A lone tryptophan marks the site on this target, a bacterial ParD family antitoxin from a type II toxin-antitoxin system. From there, the surface covered by a 79-residue minibinder ran along helices and a short loop. All structures and binding effects here were predicted by a model, and experiments might show otherwise.

Target sequence: MNVSLPEAQEQFVRAQVNAGRYRTASEVVRDGLRMLEEAEHRRLVEKWIYEDLSVEEMALLPEELKHRTRAYFQGLVDEAIEDVRAGRVVDGPSALARMREDLRARPE

Starting binder: MSEEEKETIRDLIIVSVMTAENFNDDIKEEVEEILEENDLDTPEEILDVLDEIEDKFGVKLPKSVVPFLTDLFKKIMSR

The binder's first helix lay against target residues from Trp48 to Val84, its third against Leu96, Arg100 and Leu103, and the loop before its fourth paired with the backbone of target Val90. Substitutions always refer to the binder. Each variant was built on and compared with the incumbent, the best design so far.

The first variant was Asp51Gly/Val65Trp. Asp51 had formed a salt bridge with target Arg100, while Val65 only grazed target Ala80. When the pair was tried, binding dropped sharply, per the model. Gly51 barely reached target Leu96, Trp65 added no contact, and binder Glu44 also lost its bridge to Arg100. Glycine may have loosened the helix and left Arg100 poorly supported, or tryptophan may have been too bulky.

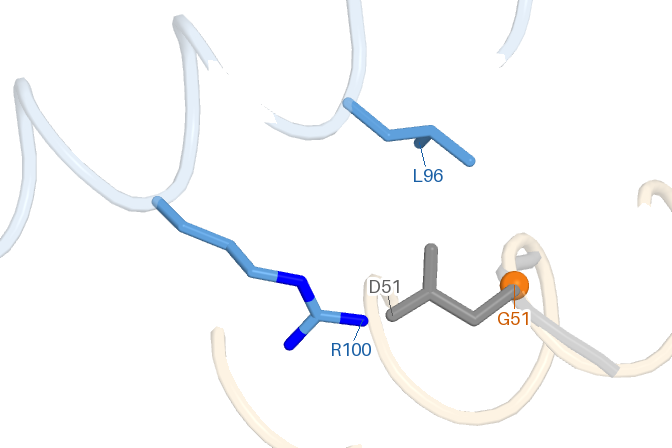
Asp51Gly near target Leu96 and Arg100, with the old side chain gray, the new one orange and target residues blue. In every panel, a dashed line is a polar contact in that particular model; the description keeps to bonds found in a majority of the models.

In Glu4Leu/Lys63Val, the glutamate had rested on target Trp48 and Phe73, and the lysine's backbone had hydrogen-bonded to target Asp83 and Arg88. The pair was expected to strengthen the complex, and became the incumbent. Leu4 lay on the same aromatic rings, which plausibly suit a hydrocarbon better than a carboxylate. Val63 lost the bond to Asp83 but kept the one to Arg88, and packed against both residues and target Val89. Either substitution could have supplied the gain.

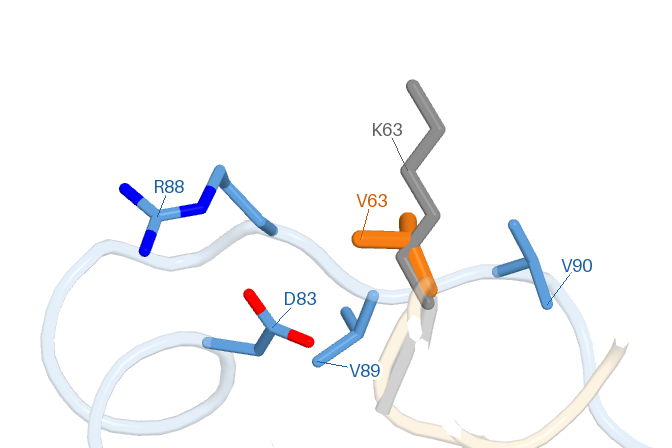
Lys63Val beside target Asp83, Arg88, Val89 and Val90.

Glu44His/Ser64Asp replaced a salt-bridge partner of target Arg100 and a serine that touched target Glu79 and hydrogen-bonded to Asp83. With both applied, modelled binding stayed flat. His44 leaned on target Leu103, and Asp64 kept a backbone bond to Asp83 despite sitting near like charges. The Glu44 bridge appeared dispensable.

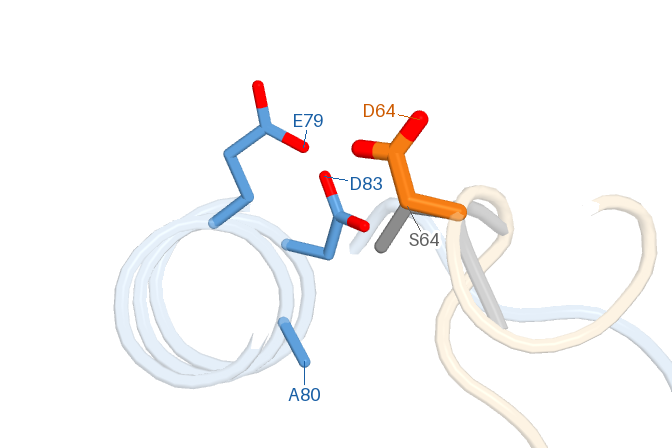
Ser64Asp near target Glu79, Ala80 and Asp83.

Lys75Glu reversed the charge of a residue lying against target Tyr50. Once it was in the sequence, computed affinity was unchanged. Glutamate met the same ring, suggesting a contact made by the side chain's carbon stem.

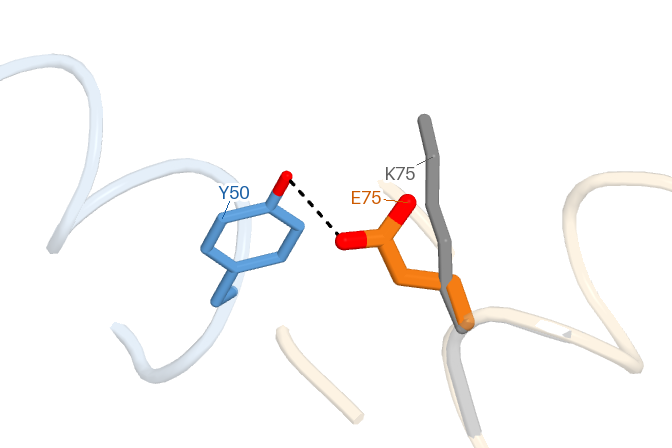
Lys75Glu beside target Tyr50.

Phe68Tyr added a hydroxyl to a ring in contact with target Leu76. Predicted affinity stayed the same. Tyrosine preserved that contact, and its hydroxyl found no partner on the target.

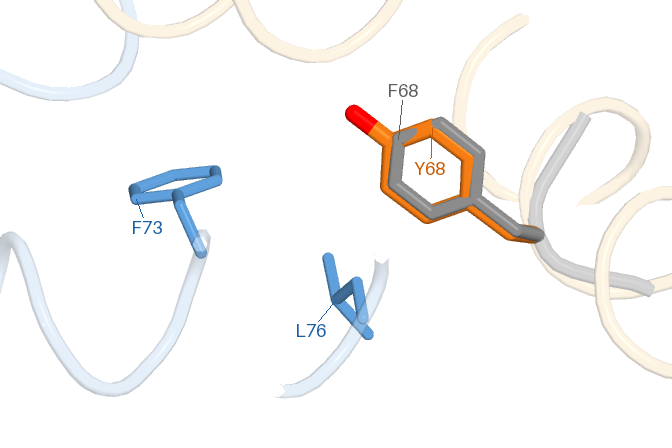
Phe68Tyr near target Phe73 and Leu76.

Lys60Ser/Met77Leu changed a loop residue resting on target Val89 and a methionine that just brushed target Leu103. In silico, the pair did not alter affinity. Both contacts persisted, and binder Val59 gained a backbone hydrogen bond with target Gly92, to no evident benefit.

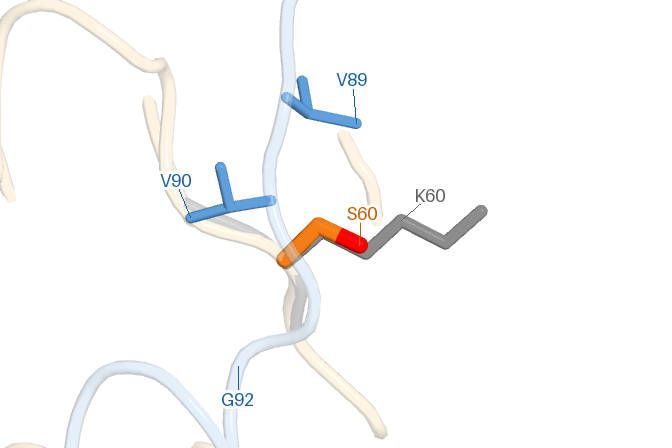
Lys60Ser near target Val89, Val90 and Gly92.

Glu44Lys/Met77Lys put positive charges in place of the Glu44 bridge to target Arg100 and the faint methionine contact with target Leu103. Binding held steady, per the model. Lys44 scarcely touched Leu103, while Lys77 packed on it and hydrogen-bonded to its backbone. Binder Phe73 lost contact with that leucine, so gains and losses may have cancelled.

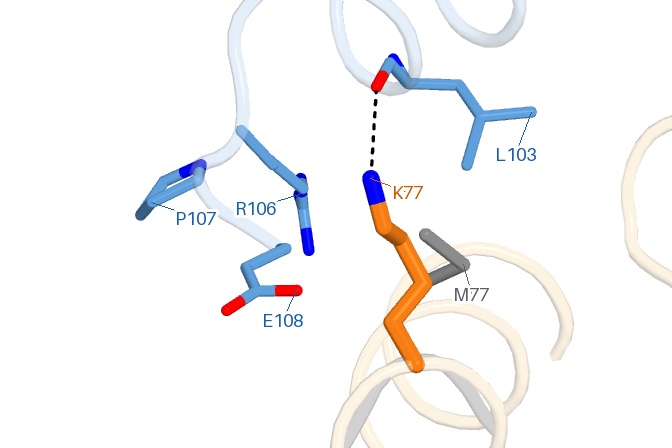
Met77Lys near target Leu103, Arg106, Pro107 and Glu108.

Met77Lys was then made alone, again replacing the light touch on target Leu103. It was expected to leave the complex as stable as before. This time lysine barely reached Leu103, so its earlier hydrogen bond looked unreliable.

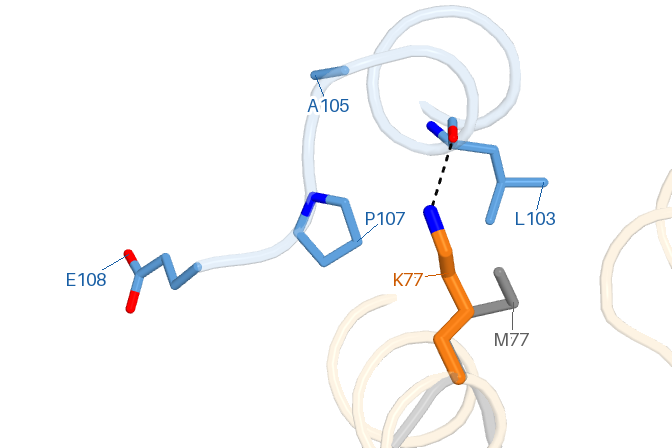
Met77Lys near target Leu103, Ala105, Pro107 and Glu108.

Glu3Gln neutralized a residue that sat near the like charge of target Asp52 and bonded to it through the binder's backbone. With it applied, predicted binding remained level. Glutamine kept the bond and removed the charge pairing, which had probably cost little.

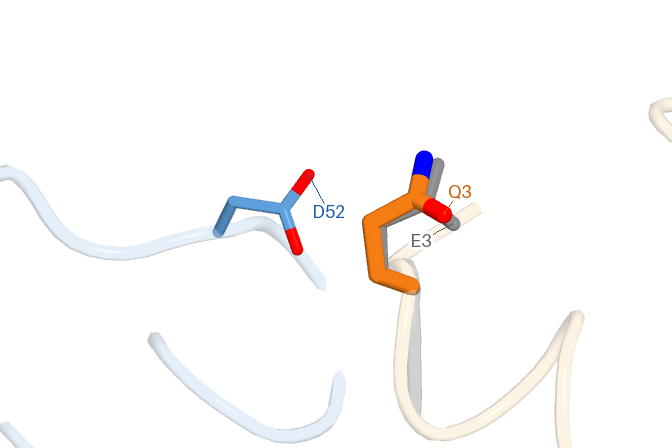
Glu3Gln beside target Asp52.

Asp51Tyr/Met77Lys replaced the aspartate bridging to target Arg100 and the methionine at the edge of target Leu103. Once both were present, modelled affinity was unchanged. Tyr51 packed on target Leu96 and Arg100, hydrogen-bonding to the arginine and to the backbone of Leu96 and Ala97, while Lys77 lay on Leu103. Packing and neutral hydrogen bonds could apparently stand in for the salt bridge.

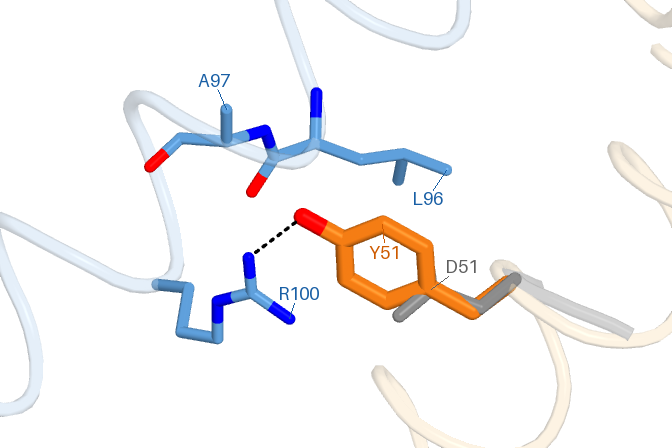
Asp51Tyr near target Leu96, Ala97 and Arg100.

In Leu50Ile/Met77Glu, the leucine had been seated on target Leu96 and the methionine had skimmed target Leu103. Predicted affinity stayed where it was. Ile50 maintained the hydrophobic contact, and Glu77 rested against target Arg106 without forming a salt bridge.

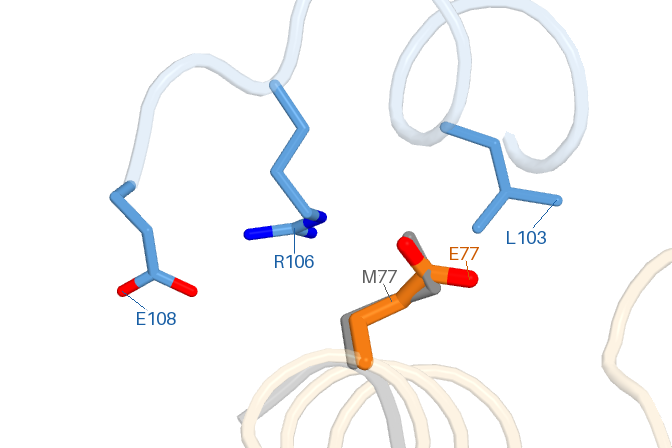
Met77Glu near target Leu103, Arg106 and Glu108.

Leu4Phe/Val63Lys enlarged the residue on target Trp48 and Phe73, and restored lysine where valine had packed against target Asp83, Arg88 and Val89. In silico, the pair lowered affinity. Phe4 reached further, adding target Thr69 and Arg70, while Lys63 recovered the backbone bond to Asp83 but lost Val89. A β-branched valine may better suit the backbone pairing there, or phenylalanine may have fitted poorly despite its reach. The variant could not separate these explanations.

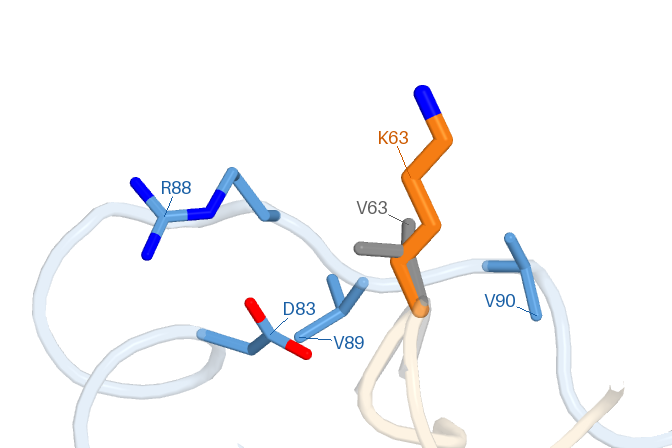
Val63Lys beside target Asp83, Arg88, Val89 and Val90.

Lys60Asn/Ser64Thr altered the lysine on target Val89 and the serine bonded to target Asp83. According to the model, binding held steady. Asn60 extended to target Val90 and hydrogen-bonded to the backbone of Gly92, which binder Glu54 stopped touching. Thr64 reproduced serine's contacts, as its shared hydroxyl would allow.

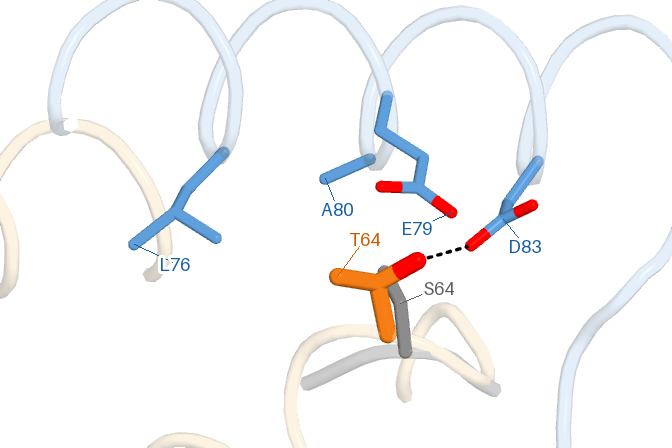
Ser64Thr near target Leu76, Glu79, Ala80 and Asp83.

Lys60Ser, on its own, shortened the side chain against target Val89. No change in the strength of the complex was expected. Serine still touched Val89 and the bond from binder Val59 to target Gly92 reappeared, suggesting that lysine's length and charge were unnecessary.

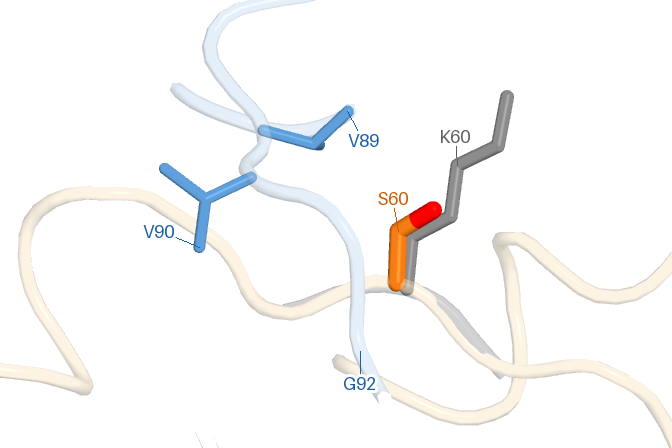
Lys60Ser near target Val89, Val90 and Gly92.

Glu5Leu replaced a residue that, in the incumbent, only brushed target Ile49 and Tyr50. With it applied, predicted binding went up, and this variant became the incumbent. Leu5 settled on Tyr50, and binder Met1 and Ser2 gained hydrogen bonds to the target backbone from Trp48 to Tyr50. Binder Glu3 also drew away from the charge of target Asp52. Leucine probably covered the aromatic ring better and helped seat the binder's N-terminus.

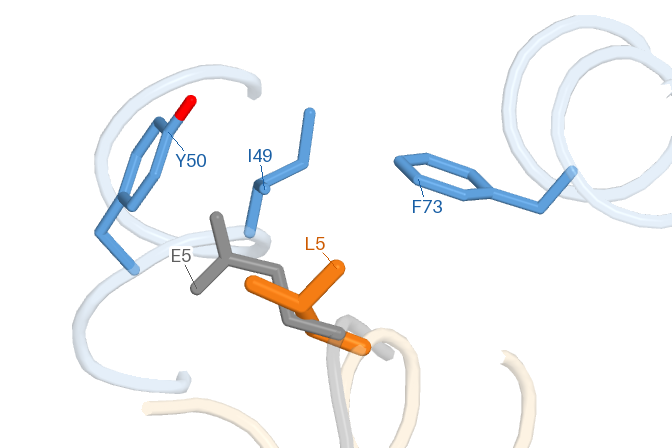
Glu5Leu near target Ile49, Tyr50 and Phe73.

Lys60Ser was repeated on this background, where lysine still lay on target Val89. Once serine was in place, computed affinity was no different. The Val89 contact survived, again implying little need for a long side chain.

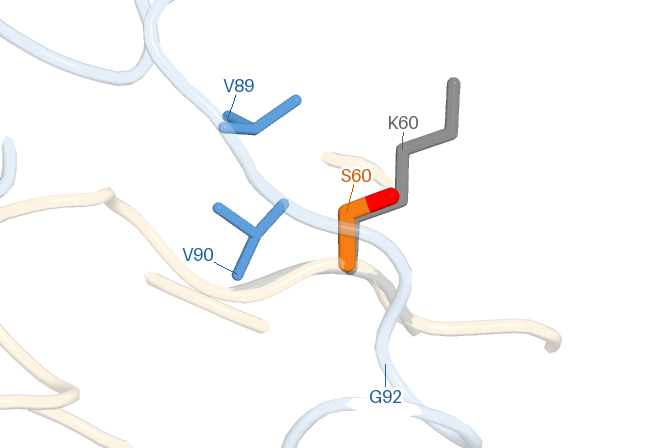
Lys60Ser near target Val89, Val90 and Gly92.

Leu50Ile/Asp51Glu changed the neighbours contacting target Leu96 and Arg100, respectively. Predicted affinity stayed the same. Ile50 remained on Leu96, and the longer Glu51 touched it too while keeping the salt bridge. Both conserved the original chemistry, which likely explained the tolerance.

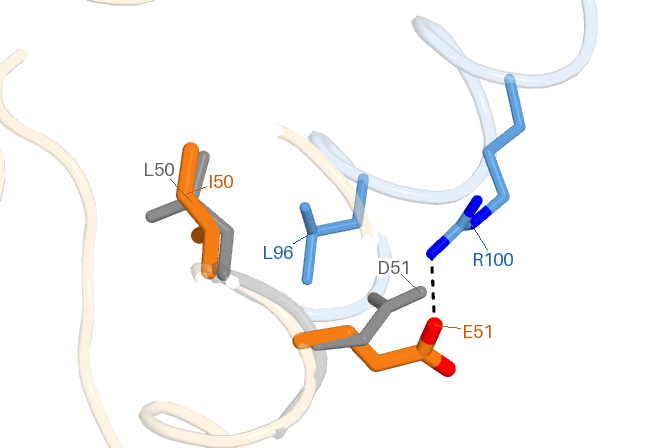
Leu50Ile/Asp51Glu beside target Leu96 and Arg100.

Lys75Glu/Met77Lys replaced the lysine on target Tyr50 and the methionine grazing target Leu103. In silico, affinity did not shift. Glu75 stayed on Tyr50 but approached the like charge of target Glu46, binder Arg79 lost a salt bridge to target Glu51, and Lys77 packed on Leu103. The contacts did not explain why the poorer charge pairing cost nothing.

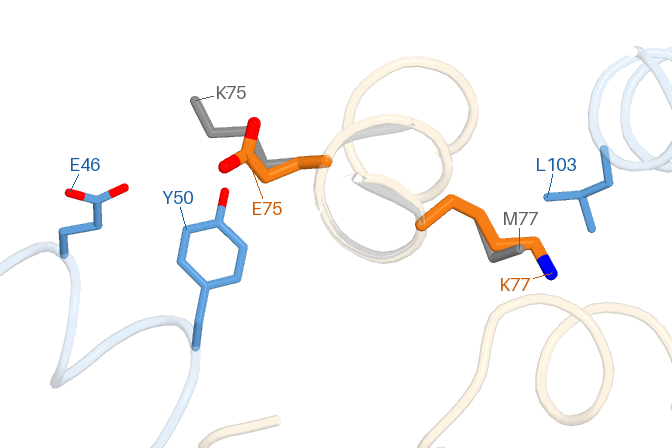
Lys75Glu/Met77Lys near target Glu46, Tyr50 and Leu103.

Met77Lys was also tried singly here, replacing the same marginal contact with target Leu103. Binding held steady, per the model. Lysine lay more fully against Leu103, but this position seemed too peripheral to matter.

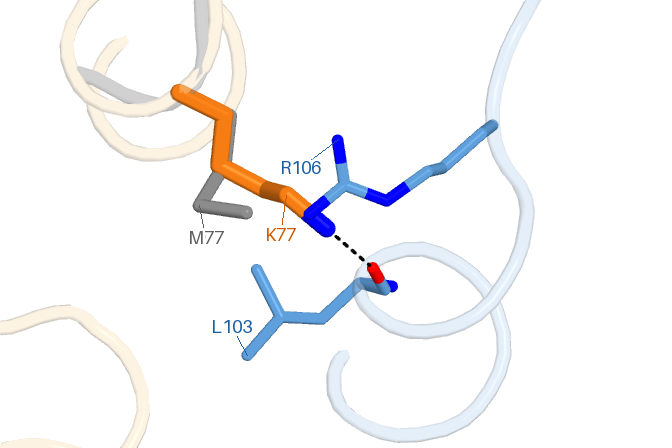
Met77Lys near target Leu103 and Arg106.

The best design overall carried Glu4Leu/Glu5Leu/Lys63Val. It was predicted to bind far better than the starting binder, with a confidently modelled interface.

Final binder: MSELLKETIRDLIIVSVMTAENFNDDIKEEVEEILEENDLDTPEEILDVLDEIEDKFGVKLPVSVVPFLTDLFKKIMSR

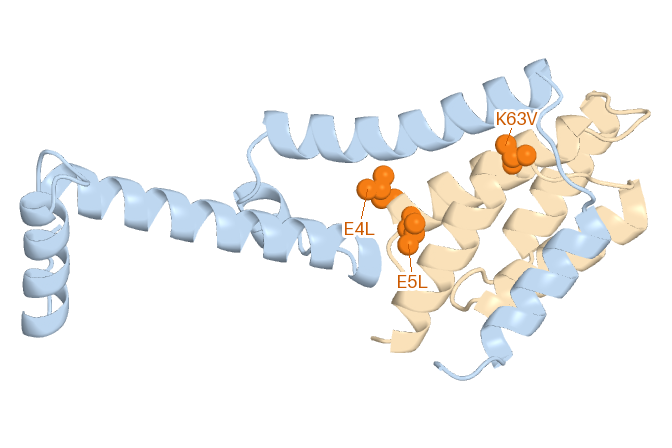
The final complex, with the target pale blue, the binder pale orange and side chains that differ from the start as orange spheres.

The predictions favored aliphatic side chains against the target's aromatic patch: leucine at binder position 5 on Tyr50, the only gain traced to a single substitution, and leucine at position 4 on Trp48 and Phe73. Leu4 was favored together with Val63, which packed on target Val89 while pairing with the backbone of Arg88. Binder Leu12, Val15, Leu47 and Pro62 supplied further hydrophobic packing along the target's helices, though they were never varied.

Elsewhere, the predictions accepted leucine or isoleucine at binder position 50 against target Leu96, and phenylalanine or tyrosine at 68 against target Leu76. Position 51 tolerated aspartate, glutamate or tyrosine, all able to engage target Arg100, and position 64 took small polar residues near target Asp83. Changes at binder positions 3, 44, 60, 75 and 77 brought no predicted gain, even when they added hydrogen bonds. The models argued against glutamate at position 5, glycine at 51 combined with tryptophan at 65, and phenylalanine at 4 combined with lysine at 63.